The binder covers a patch of helices and loops on the sulfur reduction protein DsrE from Methanomicrobiales. On this surface, tyrosine, leucine and cysteine side chains offer nonpolar contact among aspartates, asparagines and an arginine.

The target sequence is: MTPGYRALIHASEYDRVPVALSNAENLFNELGEEAVEIRMVAYADGVLGFCADGPNTASMDRLADRGVQFVVCANSLRSRNLVKENFPDYVGTVPAGIAELVIRQAEGWSYVRP

The starting design is a 74-residue minibinder that meets the patch with its third, fourth and fifth strands: QDYYEYTETVTLPDGIREITLRLPKDPEYKNVTILRVRAHRIGDKYHFVVVVELEDGRTKVVFLEYPVEDVDAQ

In silico complex, binder last:
């Protein structure tokens, strides 16, 4: 098999998180789960959309079970009085969301802003 | 009333307003500190994401939705 696709989905706004989740689902449906690796990065108010017990949690749980990697910007959590415990267990943290976006793109991840 | 009321100054898309937030009538919400309120208009509702600090120091996120007309009627 040729190398797969790696999608870096940027969730920067709370109200765009549902579209970002749909984009991940559409990528899996079109390309197949074995052909695409998906990382979804939230920073700024986008992190609020990843919180546990929220409107997006069920969709996130299903996508995480399918292999979507969810990460939040630690700086964005700090400035919003949030802690990791406010998020589902599978959500990781990165020190700075903007650096994560730059580094992954330098590694060849395809950037998508929904 | 089946809720605890908290009045907060909130930035809405159309300006800064005082909004009465109705947290569930659960003892843990009786005496919370509201740390942050973010409002987002989605369709015909305002969605409020409320970060609270409970009496025991834990942080909790509460999601509230009110019809735009109910908020505008205040």
């Amino acid at each position: 098999m040729t190398p797969g696709y790696r999608a870096l989905i940027h969730a920067s706004e709370y109200d765009r998180v549902p579209v970002a989740l749909s984009n991940a689902e559409n990528l899996f449906n079109e390309l197949g789960e074995e052909a695409v690796e998906i990382r979804m990065v939230a920073y700024a108010d986008g992190v609020l959309g990843f919180c546990a017990d929220g409107p997006n949690t069920a969709s996130m749980d299903r996508l995480a079970d399918r292999g979507v990697q969810f990460v939040v910007c630690a700086n964005s959590l700090r400035s919003r009085n949030l802690v990791k415990e406010n998020f589902p267990d599978y959500v990781g943290t990165v020190p700075a969301g903007i650096a994560e976006l730059v580094i992954r793109q330098a590694e060849g991840w395809s950037y998508v802003r929904p | 009333q089946d809720y605890y009321e908290y009045t907060e100054t909130v930035t809405l898309p159309d300006g800064i307003r005082e909004i009465t937030l109705r947290l569930p009538k659960d003892p843990e919400y009786k005496n919370v500190t509201i740390l942050r309120v973010r409002a987002h208009r989605i369709g015909d509702k305002y969605h409020f994401v409320v970060v609270v600090e409970l009496e025991d120091g834990r942080t909790k996120v509460v999601f509230l939705e009110y019809p735009v007309e109910d908020v505008d009627a205040q």

All structures and outcomes described here are computed predictions, and none is a measurement. Each variant is made from the working design, meaning the best design so far, and is compared with it.

The first variant is Thr59Gln, on strand 5, where the threonine makes a backbone hydrogen bond with target Asn86. The predicted change in binding is a large decrease, so Thr59 stays. The glutamine keeps that bond and adds another to the backbone of target Asn81, while binder Phe63 reaches target Tyr14. These contacts do not explain the loss, though the strand may prefer a β-branched residue such as threonine.

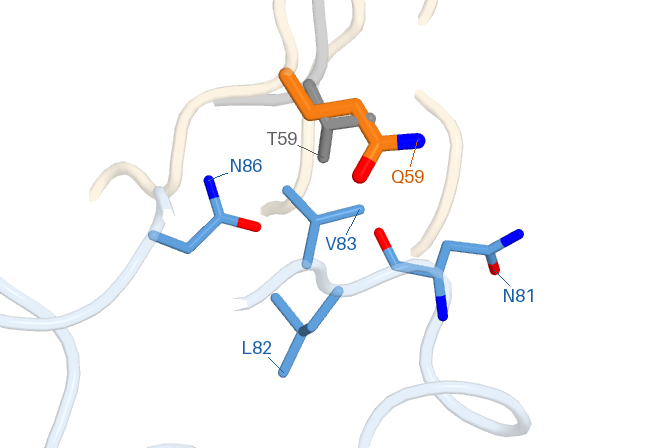
Thr59Gln is shown near target Asn81, Leu82, Val83 and Asn86, with the old side chain gray, the new one orange and the target's residues blue. Dashes in these pictures mark polar contacts in a single prediction; the text follows the consensus of the predictions, so the two can differ.

His40Ala, on strand 3, replaces a histidine that rests against target Tyr14. The mutant is expected to bind the target less avidly than the working design and is set aside. The alanine touches target Asp15 instead, and binder Phe63 picks up Tyr14. A methyl group is probably too small to stand in for a ring beside the tyrosine.

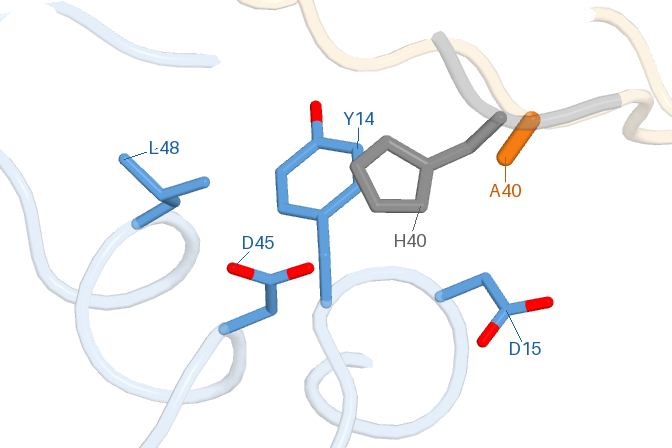
His40Ala is shown with target Tyr14, Asp15, Asp45 and Leu48.

His40Val comes with Val61Phe, which changes a strand 5 valine in contact with target Cys51 and Asn86 along with the histidine beside target Tyr14. Should both mutations be made, recognition of the target is predicted to deteriorate sharply, and neither is kept. The binder cannot be placed reliably on the target, so there are no new contacts to read. Losing the ring at 40, crowding at 61, or both could be responsible.

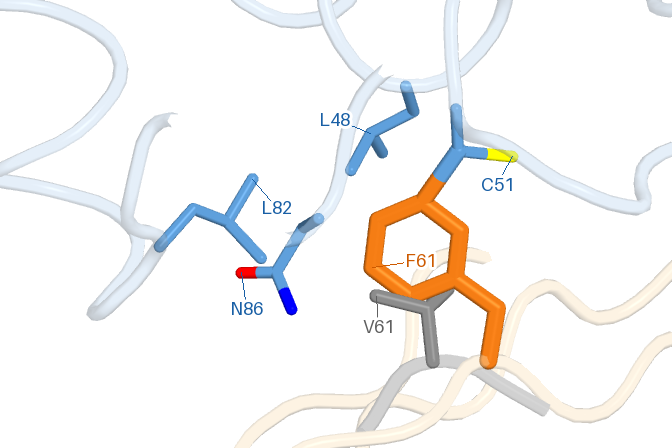
Val61Phe is shown with target Leu48, Cys51, Leu82 and Asn86.

His40Tyr and Thr59Glu together alter the histidine against target Tyr14 and the threonine bonded to target Asn86. The computed effect on binding is a large decrease, and the pair is dropped. Tyr40 keeps the Tyr14 contact and hydrogen bonds to target Asp45, while Glu59 retains the backbone bond and touches target Asn81. Nothing here clearly accounts for the decline. The Thr59Gln result casts suspicion on position 59, but the tyrosine's own effect is unresolved.

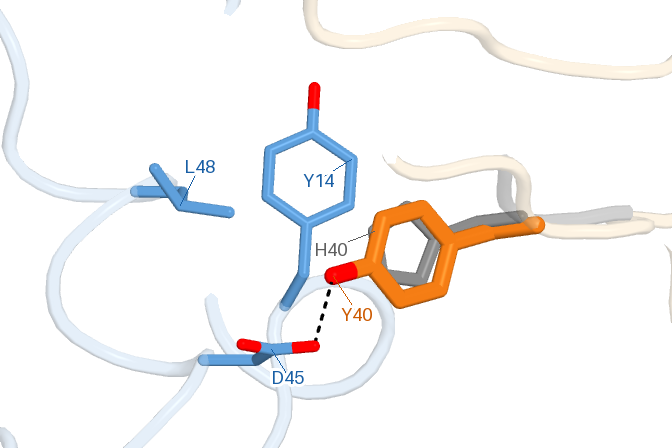
His40Tyr is shown with target Tyr14, Asp45 and Leu48.

Ile42Val shortens a strand 3 side chain that lies against target Asp15. This mutant is predicted to bind less avidly than the working design, so Ile42 remains. The valine has no lasting contact with the target, which suggests that the extra carbon of isoleucine supplies the necessary reach.

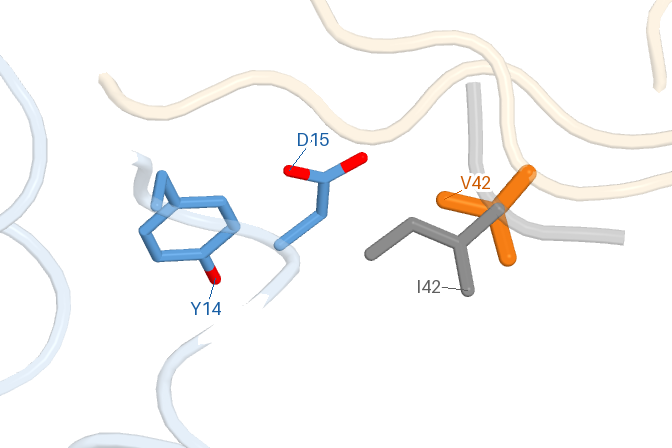
Ile42Val is shown with target Tyr14 and Asp15.

Phe63Met exchanges a ring on strand 5 for a flexible chain. The phenylalanine lies along a target loop, touching Cys51, Asp53, Gly54 and Pro55. With this mutation, modelled recognition deteriorates greatly, and Phe63 is retained. No dependable bound arrangement emerges. A broad, rigid face plausibly suits the glycine and proline of this loop better than methionine does.

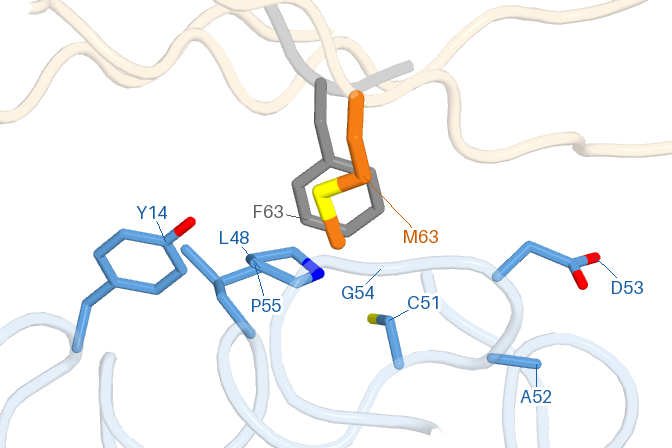
Phe63Met is shown with target Tyr14, Leu48 and the stretch from Cys51 to Pro55.

Arg36Glu is paired with Val49Ala. The arginine, on strand 3, hydrogen bonds to the backbone of target Ser79 and leans on target Arg80, while the valine, on strand 4, touches target Tyr14 and Leu48. The predicted change in binding is a decrease, and neither mutation is adopted. Glu36 forms a salt bridge with Arg80 but gives up the Ser79 bond. Ala49 keeps the valine's partners, yet other contacts shift: binder Ile42 leaves target Asp15, binder Val51 trades target Leu82 for Leu48, and binder Val61 leaves target Asn86. The salt bridge apparently does not offset these changes, which could stem from either mutation.

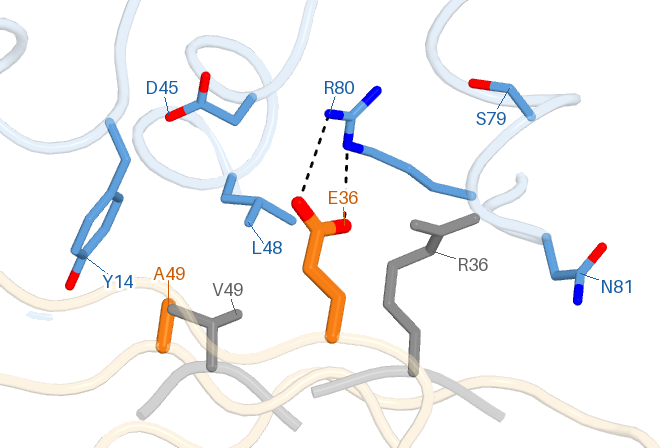
Arg36Glu and Val49Ala are shown with target Tyr14, Asp45, Leu48, Ser79, Arg80 and Asn81.

Arg38Phe comes with Val68Ala. On strand 3, the arginine forms a salt bridge with target Asp45 and touches target Leu48, close to the positive charge of target Arg80. The valine, in the binder's helix, has no steady partner on the target. The double mutant is expected to bind far more avidly, and it becomes the working design. Phe38 lies against Leu48 and Arg80, while binder Arg36 gains target Asn81 and binder Ile42 gains target Tyr14. Exchanging charge repulsion for aromatic packing may outweigh the lost salt bridge. Position 38 is the likelier source because Ala68 also stays off the target, but the mutations are not tested separately.

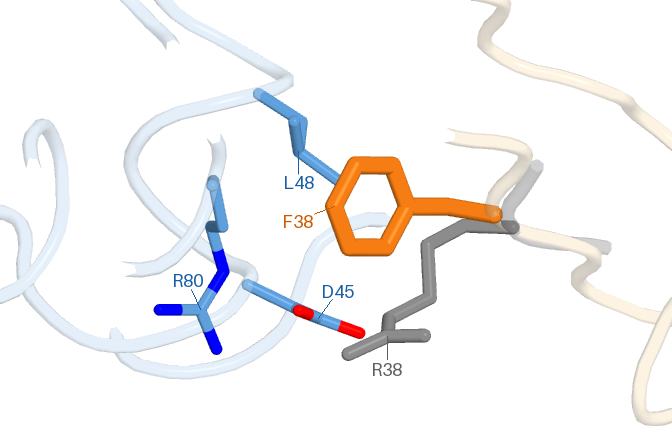
Arg38Phe is shown with target Asp45, Leu48 and Arg80.

Phe38Leu and His40Asn change neighboring side chains on strand 3. The phenylalanine touches target Leu48 and Arg80, and the histidine now hydrogen bonds to target Asp45 as well as touching Tyr14. Should both be made, recognition is predicted to deteriorate sharply, so the working design stands. Leu38 contacts Tyr14, Asp45 and Leu48 but not Arg80, and Asn40 meets only target Asp15. Binder Arg36 swaps its bond to target Ser79 for a salt bridge with Asp45, near the like charge of Arg80. Losing one or both rings may unsettle this part of the interface.

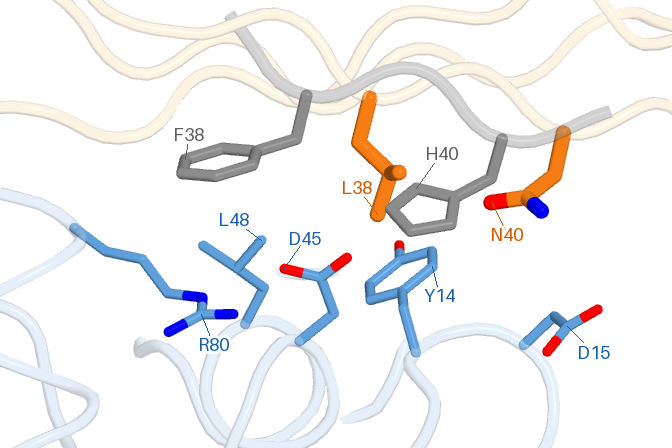
Phe38Leu and His40Asn are shown with target Tyr14, Asp15, Asp45, Leu48 and Arg80.

Phe38Asp and His40Leu replace the same residues, the first against target Leu48 and Arg80 and the second against target Tyr14 and Asp45. Computed binding shows a large decrease, and the variant is discarded. Asp38 still touches Leu48 but puts a negative charge beside Asp45. Leu40 contacts target Tyr14 and Asp15 without the histidine's hydrogen bond, and binder Arg36 again pairs with Asp45. Repulsion between the aspartates is a reasonable explanation, although both mutations may contribute.

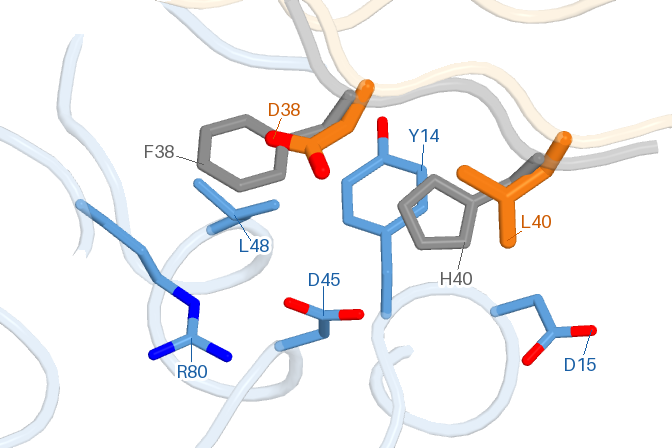
His40Leu and Phe38Asp are shown with target Tyr14, Asp15, Asp45, Leu48 and Arg80.

Arg36Gln and Lys60Ala each remove a positive charge. The arginine bonds to the backbone of target Ser79 and contacts target Arg80 and Asn81, while the lysine, on strand 5, only grazes target Asn86. The mutant is predicted to bind about as well as the working design and is not carried forward. Gln36 preserves the Ser79 bond and the Arg80 contact, and Ala60 remains marginal. Donating a hydrogen bond may therefore matter more at position 36 than carrying a charge.

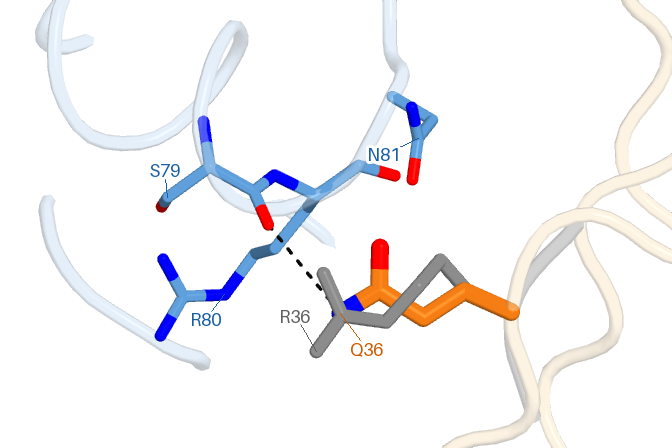
Arg36Gln is shown with target Ser79, Arg80 and Asn81.

Ile42Leu is combined with Val51Leu. The isoleucine touches target Tyr14 and Asp15, and the valine, on strand 4, now touches target Asn81 and Leu82. Should these mutations be made, recognition is expected to continue essentially unaltered, and the working design stays as it is. Leu42 keeps only Asp15, and Leu51 keeps the valine's partners. Binder Thr59 gains a hydrogen bond to target Asn86 as binder Leu35 loses Asn81. These small gains and losses seem to balance.

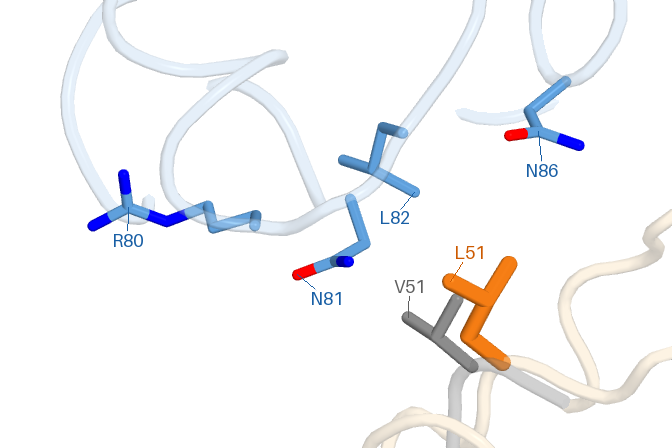
Val51Leu is shown with target Arg80, Asn81, Leu82 and Asn86.

Phe63Leu puts a branched aliphatic side chain where the ring meets target Cys51, Asp53, Gly54 and Pro55. The predicted effect on binding is a decrease, so the phenylalanine stays. Leu63 reaches only Gly54, and a new contact between binder His47 and target Tyr14 apparently does not compensate. Taken with the methionine result, this suggests that the loop favors the breadth of a ring over hydrophobicity alone.

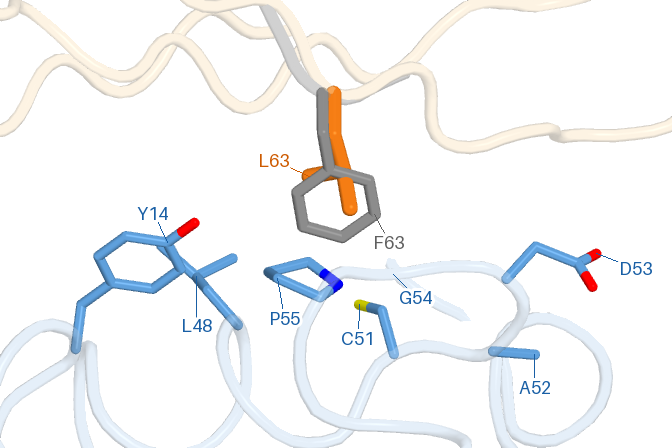
Phe63Leu is shown with target Tyr14, Leu48 and the stretch from Cys51 to Pro55.

Val61Leu lengthens the strand 5 side chain next to target Cys51 and Asn86. The mutant is modelled as binding less avidly than the working design and is not kept. Leu61 adds a contact with target Leu82, but binder Phe63 loses target Cys51 and Asp53. The larger residue probably displaces the neighboring ring, which would also fit the earlier variant containing Val61Phe.

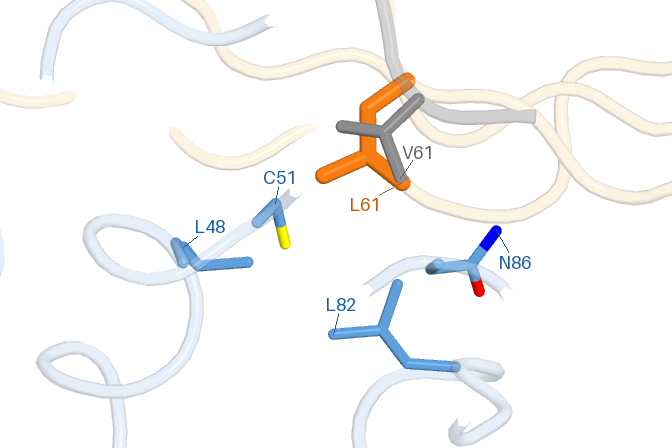
Val61Leu is shown with target Leu48, Cys51, Leu82 and Asn86.

His40Phe substitutes a nonpolar ring for the histidine that touches target Tyr14 and hydrogen bonds to target Asp45. With this mutation, recognition is predicted to improve, and the variant becomes the working design. Phe40 sits against Tyr14, Asp45 and target Leu48. Broader nonpolar packing appears to be worth more here than the hydrogen bond. The similar ring in His40Tyr comes with a hydroxyl group and with Thr59Glu, so that result need not conflict with this one.

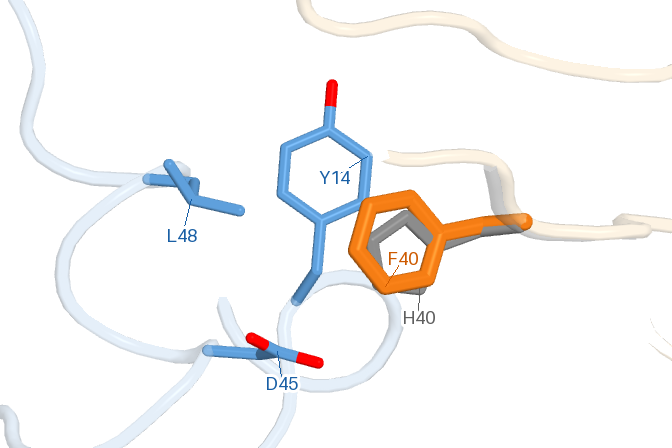
His40Phe is shown with target Tyr14, Asp45 and Leu48.

Phe40Arg places a long, positively charged side chain where the ring contacts target Tyr14, Asp45 and Leu48. The computed change in binding is a large decrease, and Phe40 is retained. Arg40 forms a salt bridge with target Asp15 but loses all the ring's contacts. An ion pair that must compete with water is probably a poor exchange for that packing.

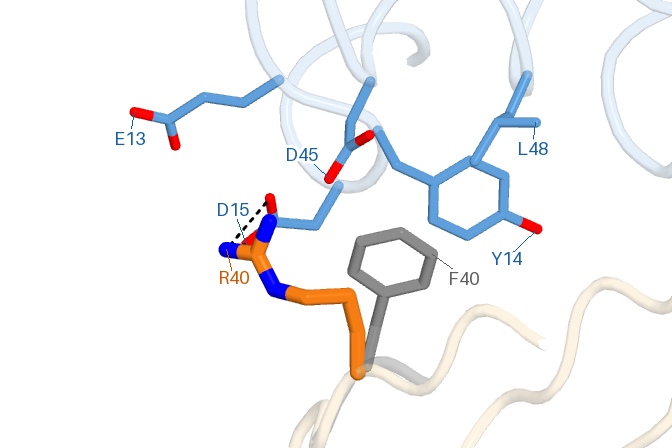
Phe40Arg is shown with target Glu13, Tyr14, Asp15, Asp45 and Leu48.

The best design overall carries Arg38Phe, His40Phe and Val68Ala. It is predicted to bind far better than the starting design, and its interface is modelled with confidence.

Its sequence is: QDYYEYTETVTLPDGIREITLRLPKDPEYKNVTILRVFAFRIGDKYHFVVVVELEDGRTKVVFLEYPAEDVDAQ

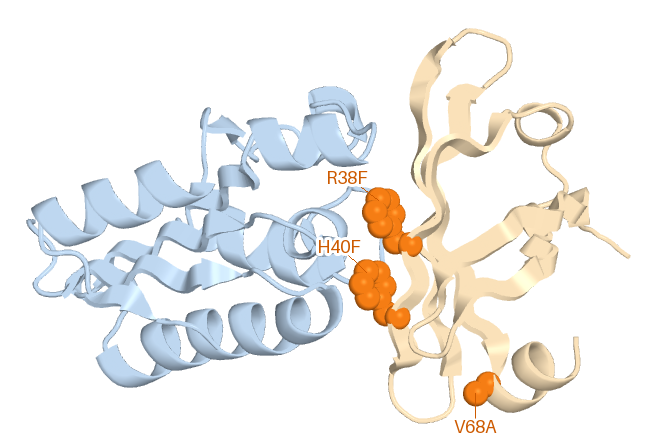
The whole final complex is shown with the target in pale blue, the binder in pale orange and the side chains that differ from the start as orange spheres.

For this target, the predictions favor a binder whose strands present aromatic rings: Phe38 against target Leu48 and Arg80, Phe40 against target Tyr14, Asp45 and Leu48, and Phe63 along the target loop from Cys51 to Pro55. Single mutations support the choices at 40 and 63, while the case for 38 rests on paired ones.

Around these rings, they favor compact, β-branched Thr59 and Val61, an aliphatic residue at 42 long enough to reach target Asp15, and a hydrogen bond donor at 36 for the backbone of target Ser79. Binder Leu35, Val49 and Val51 complete the nonpolar face. Glutamine at 36 and leucines at 42 and 51 appear tolerated in the combinations tried.

The predictions argue against replacing the rings with aliphatic or charged side chains, enlarging position 61, or putting a long polar residue at 59. Although the target patch carries several charges, the variants that add salt bridges to it all fare worse in predicted binding, and well-fitted nonpolar packing appears to suit it better.